Nanobody edits against an OmpA-like domain-containing protein

The target is a bacterial OmpA-like domain-containing protein, possibly a single domain of it: MRSPQRRSTLLKRYPTWTVTVEGHCDERGTAEYNLALGERRAITARAYLVSLGIPADRLRTVSYGKEFPFDPGHDEAAFAKNRRAHFVITAK

The starting nanobody, numbered sequentially along its chain, is: EVQLVESGGGLVQAGGSLGLSCSASGLVDDIYMTGWYRQAPGKQREFVARISSSGSINYADTVKGRFTISRDNAKNTVYLQMNSLKPEDTAVYYCSSLTDDDIVYWGQGTLVTVSS

This is the structural model for those sequences.
């Protein structure tokens, strides 16, 4: 199905693209806890892409914790999407 | 790859209406969610509205009752109908999509100016 390797393949196909790896959390939990969790998610996701051969200077990290969710819904589907790193194409 | 192009921005009088379009091309079958965001000069980008592939919709509190998001799957286009516009709605409006692989694409933006 889908895999982290699909992201690395895409980024190798488009070598001029830069990516911001955003760490997100759902709204549950404290702001401080979620900020730290989001940071860990972003750093881990970036490190994995680097291990697959993506140059580190193409990848930035940021943690939003539970702030600024991409899906602001309050159901389990939204929470699941906000419990992930997102890979934002910031330049092409 | 997914490409997003916004259109429909312009100048409108307060109290008026304007419709925005976000046309998606490329690997559009992977899109999980499409949303509208806006950024006024000197301010942070803020969420406006989003619609998921299953049809789930959410709005920012500041636009509820005035803005409507919808989708035409045959055209791969997401719309934002904006009614009862206020000067504080003035911003560059961006379309963004999240794919099943958690990749986020942004459009270039379309300027909406609401004059008093």
């Amino acid at each position: 199905m889908r895999s982290p390797q699909r992201r690395s393949t895409l980024l190798k196909r488009y070598p001029t693209w830069t990516v911001t790896v955003e760490g997100h959390c759902d709204e549950r939990g404290t702001a401080e806890y979620n900020l730290a969790l989001g940071e860990r998610r972003a750093i881990t996701a970036r490190a994995y892409l680097v291990s697959l051969g993506i140059p580190a200077d193409r990848l930035r990290t940021v943690s939003y914790g539970k702030e600024f969710p991409f899906d602001p819904g309050h159901d389990e589907a939204a929470f699941a999407k906000n419990r992930r790193a997102h890979f934002v194409i910031t330049a092409k | 790859e997914v490409q997003l192009v916004e259109s429909g921005g312009g100048l409108v009088q307060a109290g008026g209406s304007l419709g925005l379009s976000c046309s998606a091309s490329g690997l559009v079958d992977d899109i999980y969610m499409t949303g509208w965001y806006r950024q006024a000069p000197g301010k942070q980008r803020e969420f406006v509205a989003r619609i998921s592939s299953s049809g789930s919709i959410n709005y920012a509190d500041t636009v509820k009752g005035r803005f409507t998001i919808s989708r035409d799957n045959a055209k791969n286009t997401v719309y934002l109908q904006m009614n009862s516009l206020k000067p504080e709605d003035t911003a560059v409006y961006y379309c963004s999509s999240l794919t099943d692989d958690d990749i986020v694409y942004w459009g270039q933006g379309t300027l909406v100016t609401v004059s008093s």

None of these binders has been made or assayed, and all structures and outcomes are computed predictions.

With M33N/D102G/V104R applied, predicted binding is greatly reduced. The candidate has no reliable docked position. In the starting design, CDR1 residue M33 lies against target F70 and D71. In CDR3, D102 forms salt bridges with target K81 and R84, and V104 touches target F70, H86 and V88. Both also pair through their backbones with the target strand containing F87. Losing the acid and adding a charge to a largely nonpolar contact could each be costly.

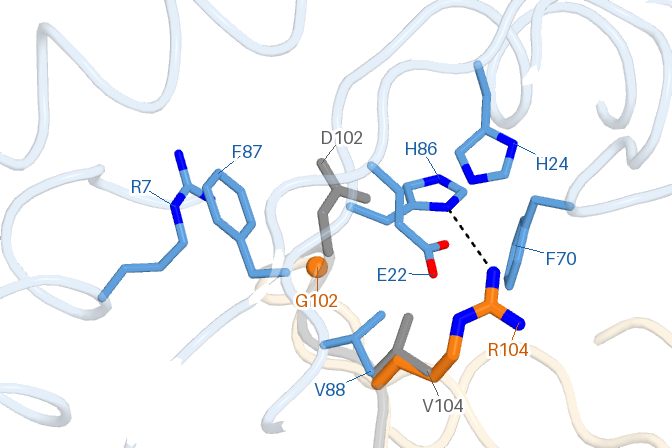
V104R and D102G near target R7, F70, H86, F87 and V88, with old side chains gray, new ones orange and target residues blue. Only one of the repeated predictions is pictured each time, with dashes for its possible hydrogen bonds; only those that persist from model to model count as bonds in the text.

Against the target, R50Y/S96Y/D100E is predicted to perform worse than the working design, which remains the starting sequence. In CDR2, Y50 replaces a salt bridge to target D71 with a hydrogen bond and packing. In CDR3, Y96 meets target F70 as serine did, and E100 makes no lasting contact. Binder D102 also loses its bridge to target K81, so weaker charge pairing may contribute.

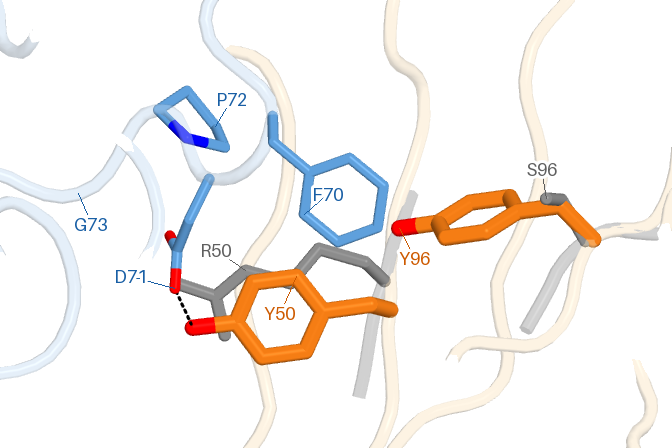
R50Y and S96Y near target F70, D71, P72 and G73.

V28F: a better binder by prediction, and the new working design. Neither valine nor phenylalanine at this CDR1 position touches the target consistently, so the contacts do not explain the gain.

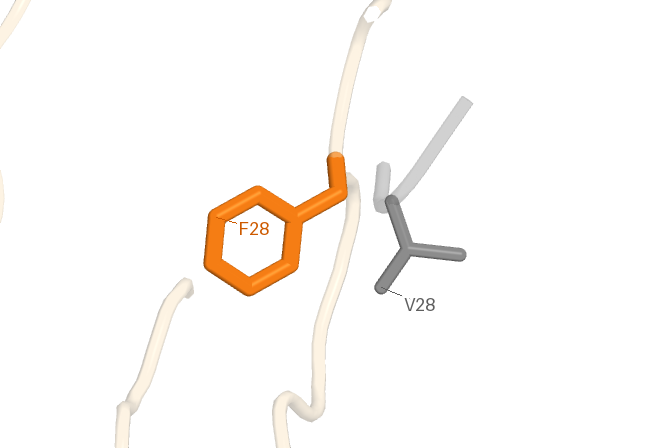
V28F, with no target residue close enough to be drawn.

With M33N/N58I/V104R applied, modelled binding falls sharply. N33 only grazes target F70, and I58 in CDR2 loosens the contact with target P72. R104 keeps the backbone hydrogen bonds to target F87 and I89 but leaves H86, and binder D102 again loses target K81. Retaining the strand pairing appears insufficient when the surrounding side chains fit poorly.

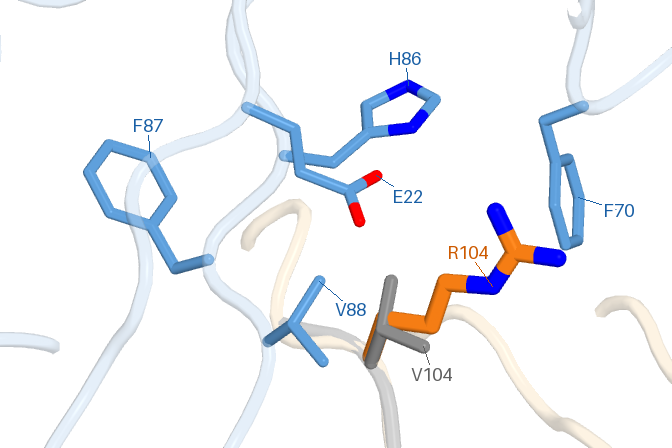
V104R near target E22, F70, H86, F87 and V88.

The D101S/I103F/Y105L candidate is expected to outperform the working design and takes its place. All these edits lie in CDR3. Whereas I103 reached target R7 and I89, F103 also contacts L10, L11, W17 and F87, a hydrophobic patch where a helix meets the sheet. S101 trades a salt bridge to target R6 for a hydrogen bond, and L105 keeps target I89 while leaving W17. Binder F28 now engages target R6, L10 and Y14. Fuller burial of the patch is a plausible cause, although no edit is isolated.

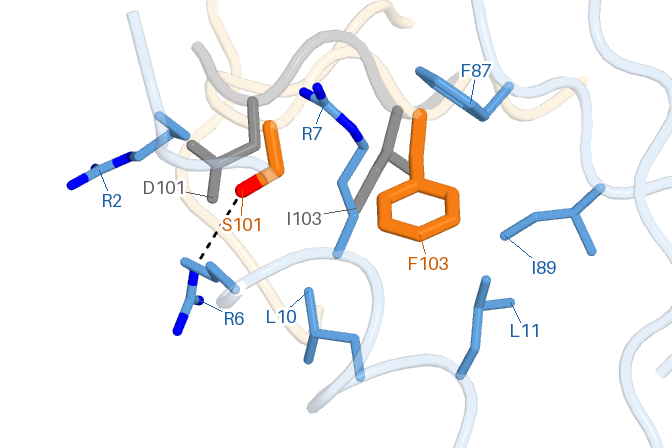
I103F and D101S near target R2, R6, R7, L10, L11, F87 and I89.

Y32H/D100T/D102I/F103R: a much worse predicted binder. The model finds no dependable placement. In the working design, Y32 of CDR1 rests on target K81, D100 is peripheral, and D102 bridges target R7, K81 and R84. Isoleucine cannot pair with those charges, and R103 would bring a positive charge into the hydrophobic patch beside target R7.

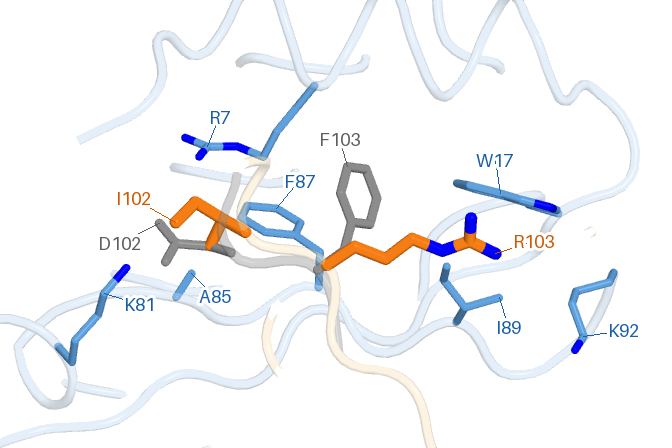
D102I and F103R laid onto the earlier design's pose, near target R7, W17, K81, F87 and I89.

With Y32L/M33S/S96Q/F103L applied, binding is predicted to be much weaker. L103 retains only target I89, and binder F28 loses its contacts with target R6, W17 and I89. L32 leaves target K81 and S33 scarcely reaches F70, although Q96 does contact it. The pattern suggests that leucine at 103 is too small for the patch, and that binder positions 28 and 103 support each other.

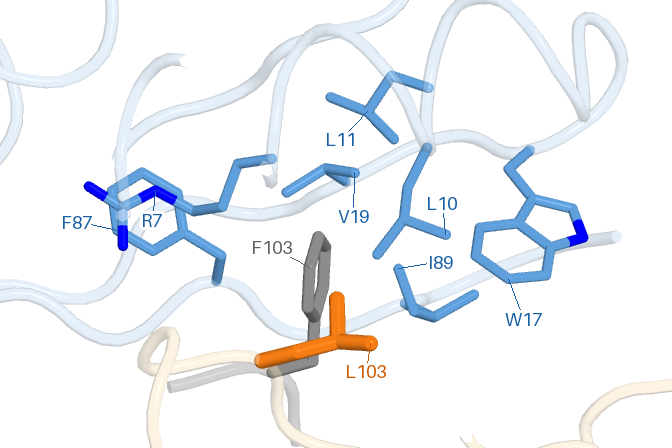
F103L near target R7, L10, L11, W17, F87 and I89.

Against the target, F28R is computed to perform far worse than the working design. F28 lies against target L10, Y14, W17 and I89. Arginine preserves the backbone hydrogen bond to target R6 but abandons that surface and settles beside target R13. This isolated edit probably suffers from both lost nonpolar burial and charge repulsion.

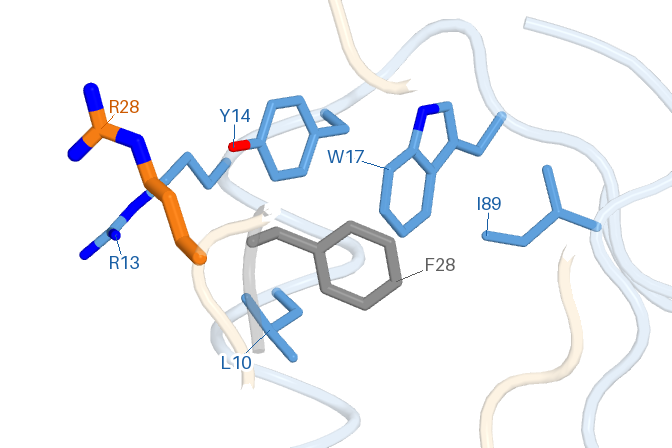
F28R near target L10, R13, Y14, W17 and I89.

F28M/S96N/D102T: predicted to be a far poorer binder. M28 touches target R13 and Y14 but no longer L10, W17 or I89, and N96 remains marginal at target F70. T102 keeps the backbone pairing with target F87 and hydrogen-bonds to R7, yet every salt bridge at this position disappears. A neutral polar group seems a poor substitute for an acid among these basic residues.

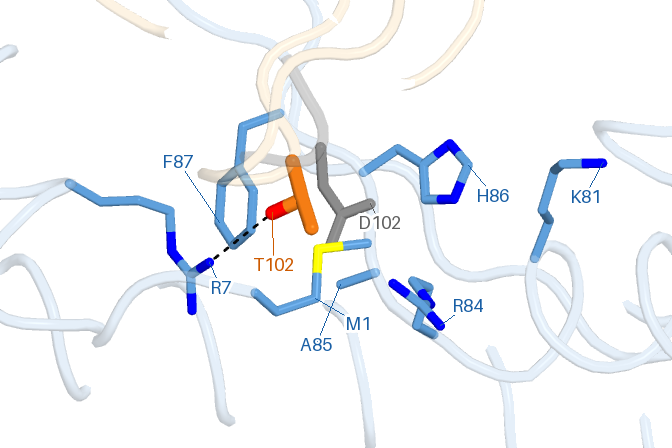
D102T near target R7, K81, R84, H86 and F87.

With F103E applied, expected binding drops steeply. No trustworthy complex emerges. This edit alone replaces the ring that spans target L10, L11, W17, F87 and I89. Burying a carboxylate there is likely expensive, and nearby target R7 apparently cannot compensate.

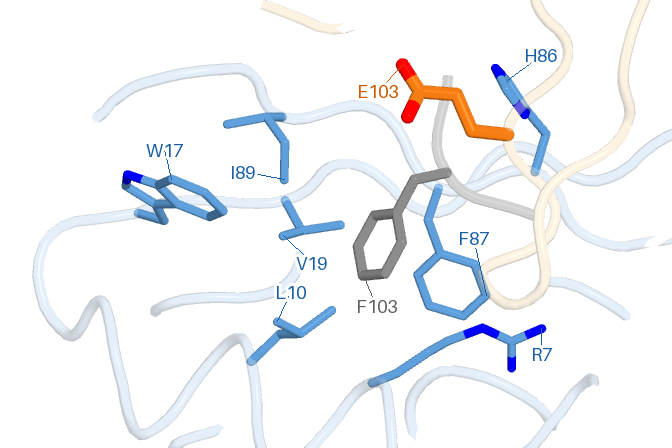
F103E near target R7, L10, W17, V19, F87 and I89.

The D29Y/L98F/F103Y candidate is predicted to fall far short of the working design. Its position on the target is unresolved. The edits remove the salt bridge from CDR1 residue D29 to target R6, enlarge the CDR3 leucine fitted against target F70, K81 and H86, and add a hydroxyl to the ring at 103. That hydroxyl may lack room or a partner, but the other edits could equally be responsible.

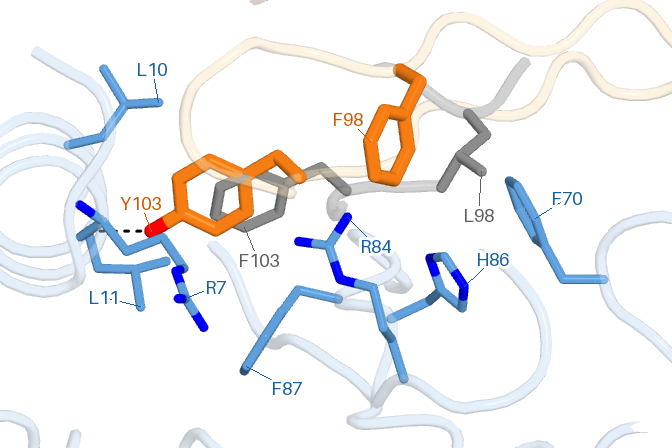
F103Y and L98F near target R7, L10, L11, F70, H86 and F87.

F28K: a much weaker binder in the model. Lysine loses the aromatic packing and the backbone hydrogen bond to target R6, and sits close to the like charge of target R13. Binder L98 also leaves target K81. Together with the arginine result, this argues against a positive charge at 28.

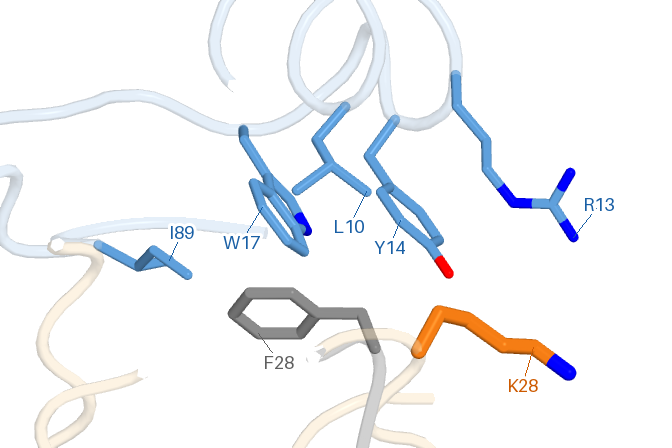
F28K near target L10, R13, Y14, W17 and I89.

With F28W/Y32P/M33F/N58R applied, predicted binding is reduced. W28 keeps target L10 and W17 but loses R6, Y14 and I89. P32 makes no lasting contact, and F33 shifts from target F70 and D71 to K81. R58 gains salt bridges to target D71 and D75, while binder D102 loses target K81 and V104 loses F70. The new peripheral pairs seem not to repay the central losses.

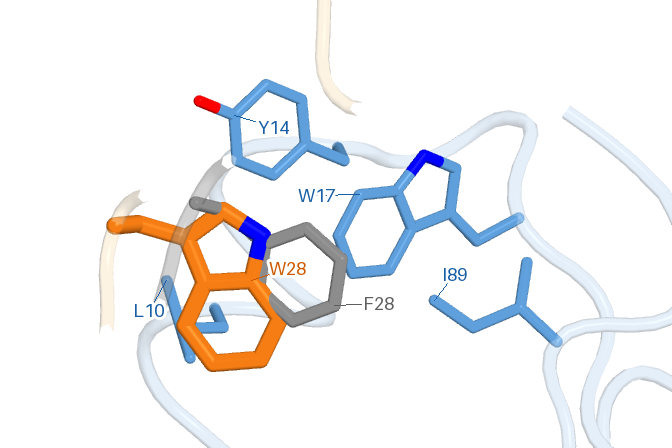
F28W near target L10, Y14, W17 and I89.

Against the target, S96R/S101Y/F103Y is expected to do far worse than the working design. The candidate does not dock convincingly, so its new contacts are unknown. S96 only brushes target F70, whereas S101 hydrogen-bonds to target R6 and R7, where a bulky ring may crowd the helix. Tyrosine at 103 again accompanies a large loss, without being isolated.

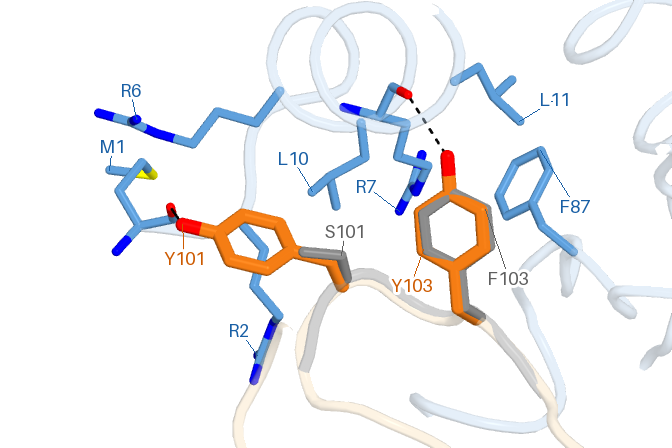
F103Y and S101Y near target R2, R6, R7, L10, L11 and F87.

M33R/R50V/S53R/S96R: a better predicted binder, which becomes the working design. R33 keeps methionine's packing on target F70 and D71 and adds a salt bridge to D71, replacing the one lost at binder position 50. R96 lies against target F70 and hydrogen-bonds to H86, although binder V104 loses F70. In CDR2, R53 has no stable contact. Arginine plausibly suits 33 and 96 because its long chain packs while its tip reaches a polar partner. The earlier loss with S96R may therefore reflect the accompanying tyrosines.

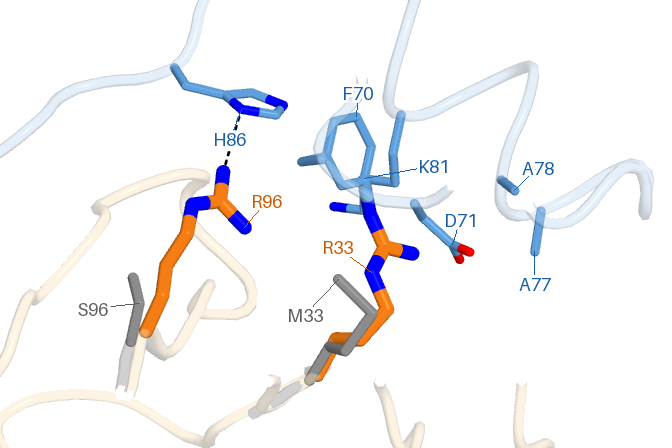
M33R and S96R near target F70, D71, A77, A78, K81 and H86.

With D29Y/Y32S/R96K/F103E applied, computed binding is greatly diminished. No credible arrangement is found. The edits alter residues that contact target R6, K81, F70 and H86, as well as the hydrophobic patch. F103E was already severely unfavorable alone, so little can be inferred about the others.

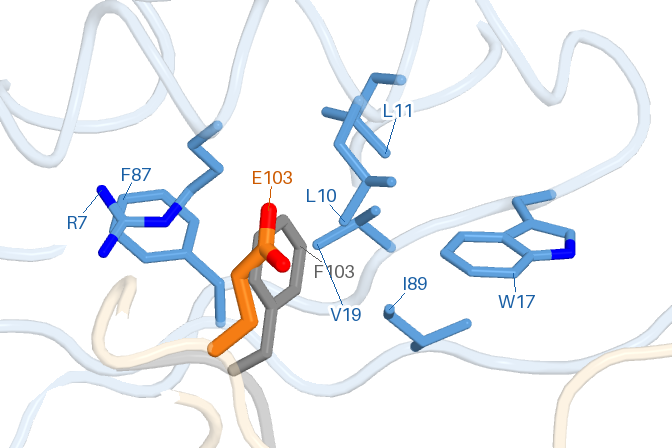
F103E near target R7, L10, L11, W17, F87 and I89.

The F28M/D29W/D102V candidate is predicted to perform far below the working design. M28 and W29 have no persistent target contacts. V102 loses its salt bridges and its backbone pairing with target F87, moving to R6 and R7. The nanobody shifts, and framework residue Y37 loses its hydrogen bond to the backbone of target F70. The replaced ring and acids probably help to hold the binder in register.

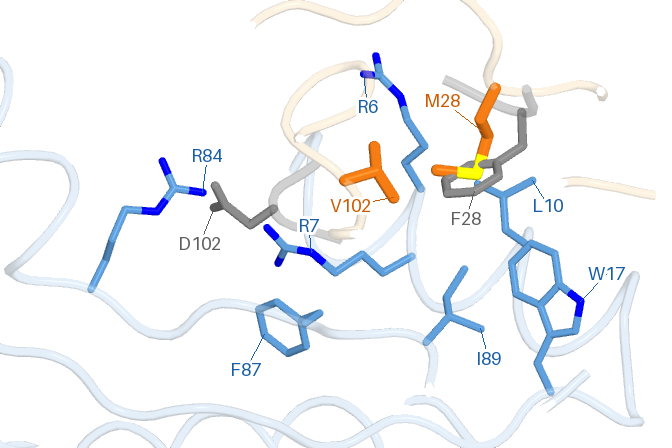
D102V and F28M near target R6, R7, L10, W17, R84, F87 and I89.

F28L/L98S/F103Y: a much worse binder by prediction. The model cannot place it with confidence. Both phenylalanines on the hydrophobic patch are changed, and serine at 98 is probably too short to replace leucine against target F70, K81 and H86.

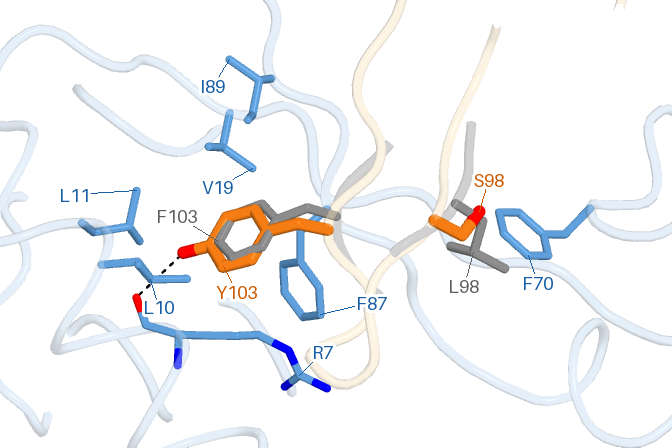
F103Y and L98S near target R7, L10, L11, F70, F87 and I89.

With V50R applied, predicted binding is maintained, and the working design keeps valine. R50 restores its salt bridge to target D71, while binder R33 loses contact with target F70. A second arginine appears redundant at D71, which also suggests that R50V contributed little to the earlier gain.

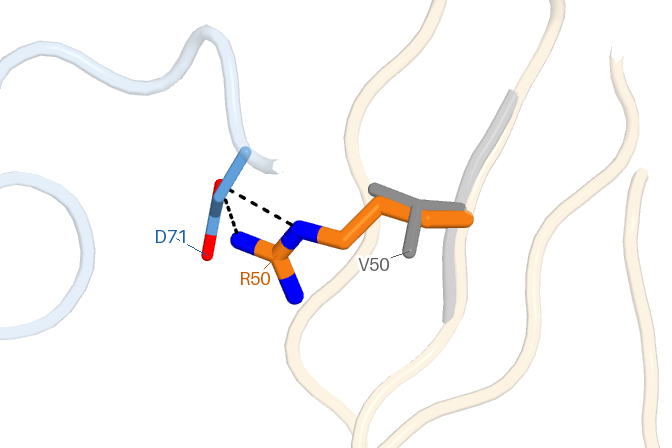
V50R near target D71.

The best design overall carries V28F/M33R/R50V/S53R/S96R/D101S/I103F/Y105L. It has a confidently modelled interface and is predicted to bind far better than the starting design.

Its sequence is: EVQLVESGGGLVQAGGSLGLSCSASGLFDDIYRTGWYRQAPGKQREFVAVISRSGSINYADTVKGRFTISRDNAKNTVYLQMNSLKPEDTAVYYCRSLTDSDFVLWGQGTLVTVSS

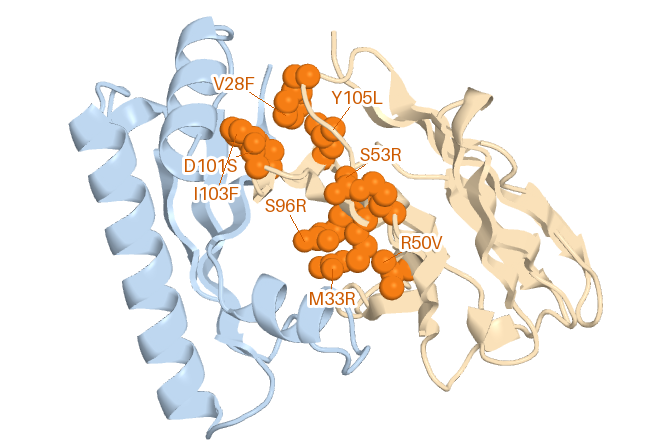
The final complex, with the target pale blue, the binder pale orange and side chains that differ from the start as orange spheres.

The predictions favor a binder whose CDR3 pairs backbone to backbone with target F87 and I89, through positions 102 and 104, and whose phenylalanines at 28 and 103 cover the patch around target L10, Y14, W17 and I89. Charges at these aromatic positions fare very poorly even as lone edits, while aliphatic, tyrosine and tryptophan replacements lose ground in combination with other changes.

Elsewhere, the evidence comes mostly from grouped edits. It favors aspartate at binder 102 among target R7, K81 and R84, aspartate at 29 opposite target R6, a small polar residue at 101, and tyrosine at 32 against target K81. Moderate nonpolar side chains suit binder 98 and 104 near target H86, as does leucine at 105 on target I89. Around target F70, D71 and H86, the models favor arginines at binder 33 and 96, with either valine or arginine at 50. They disfavor short polar residues at 33, arginine at 104, and added peripheral contacts that come at the expense of the central ones.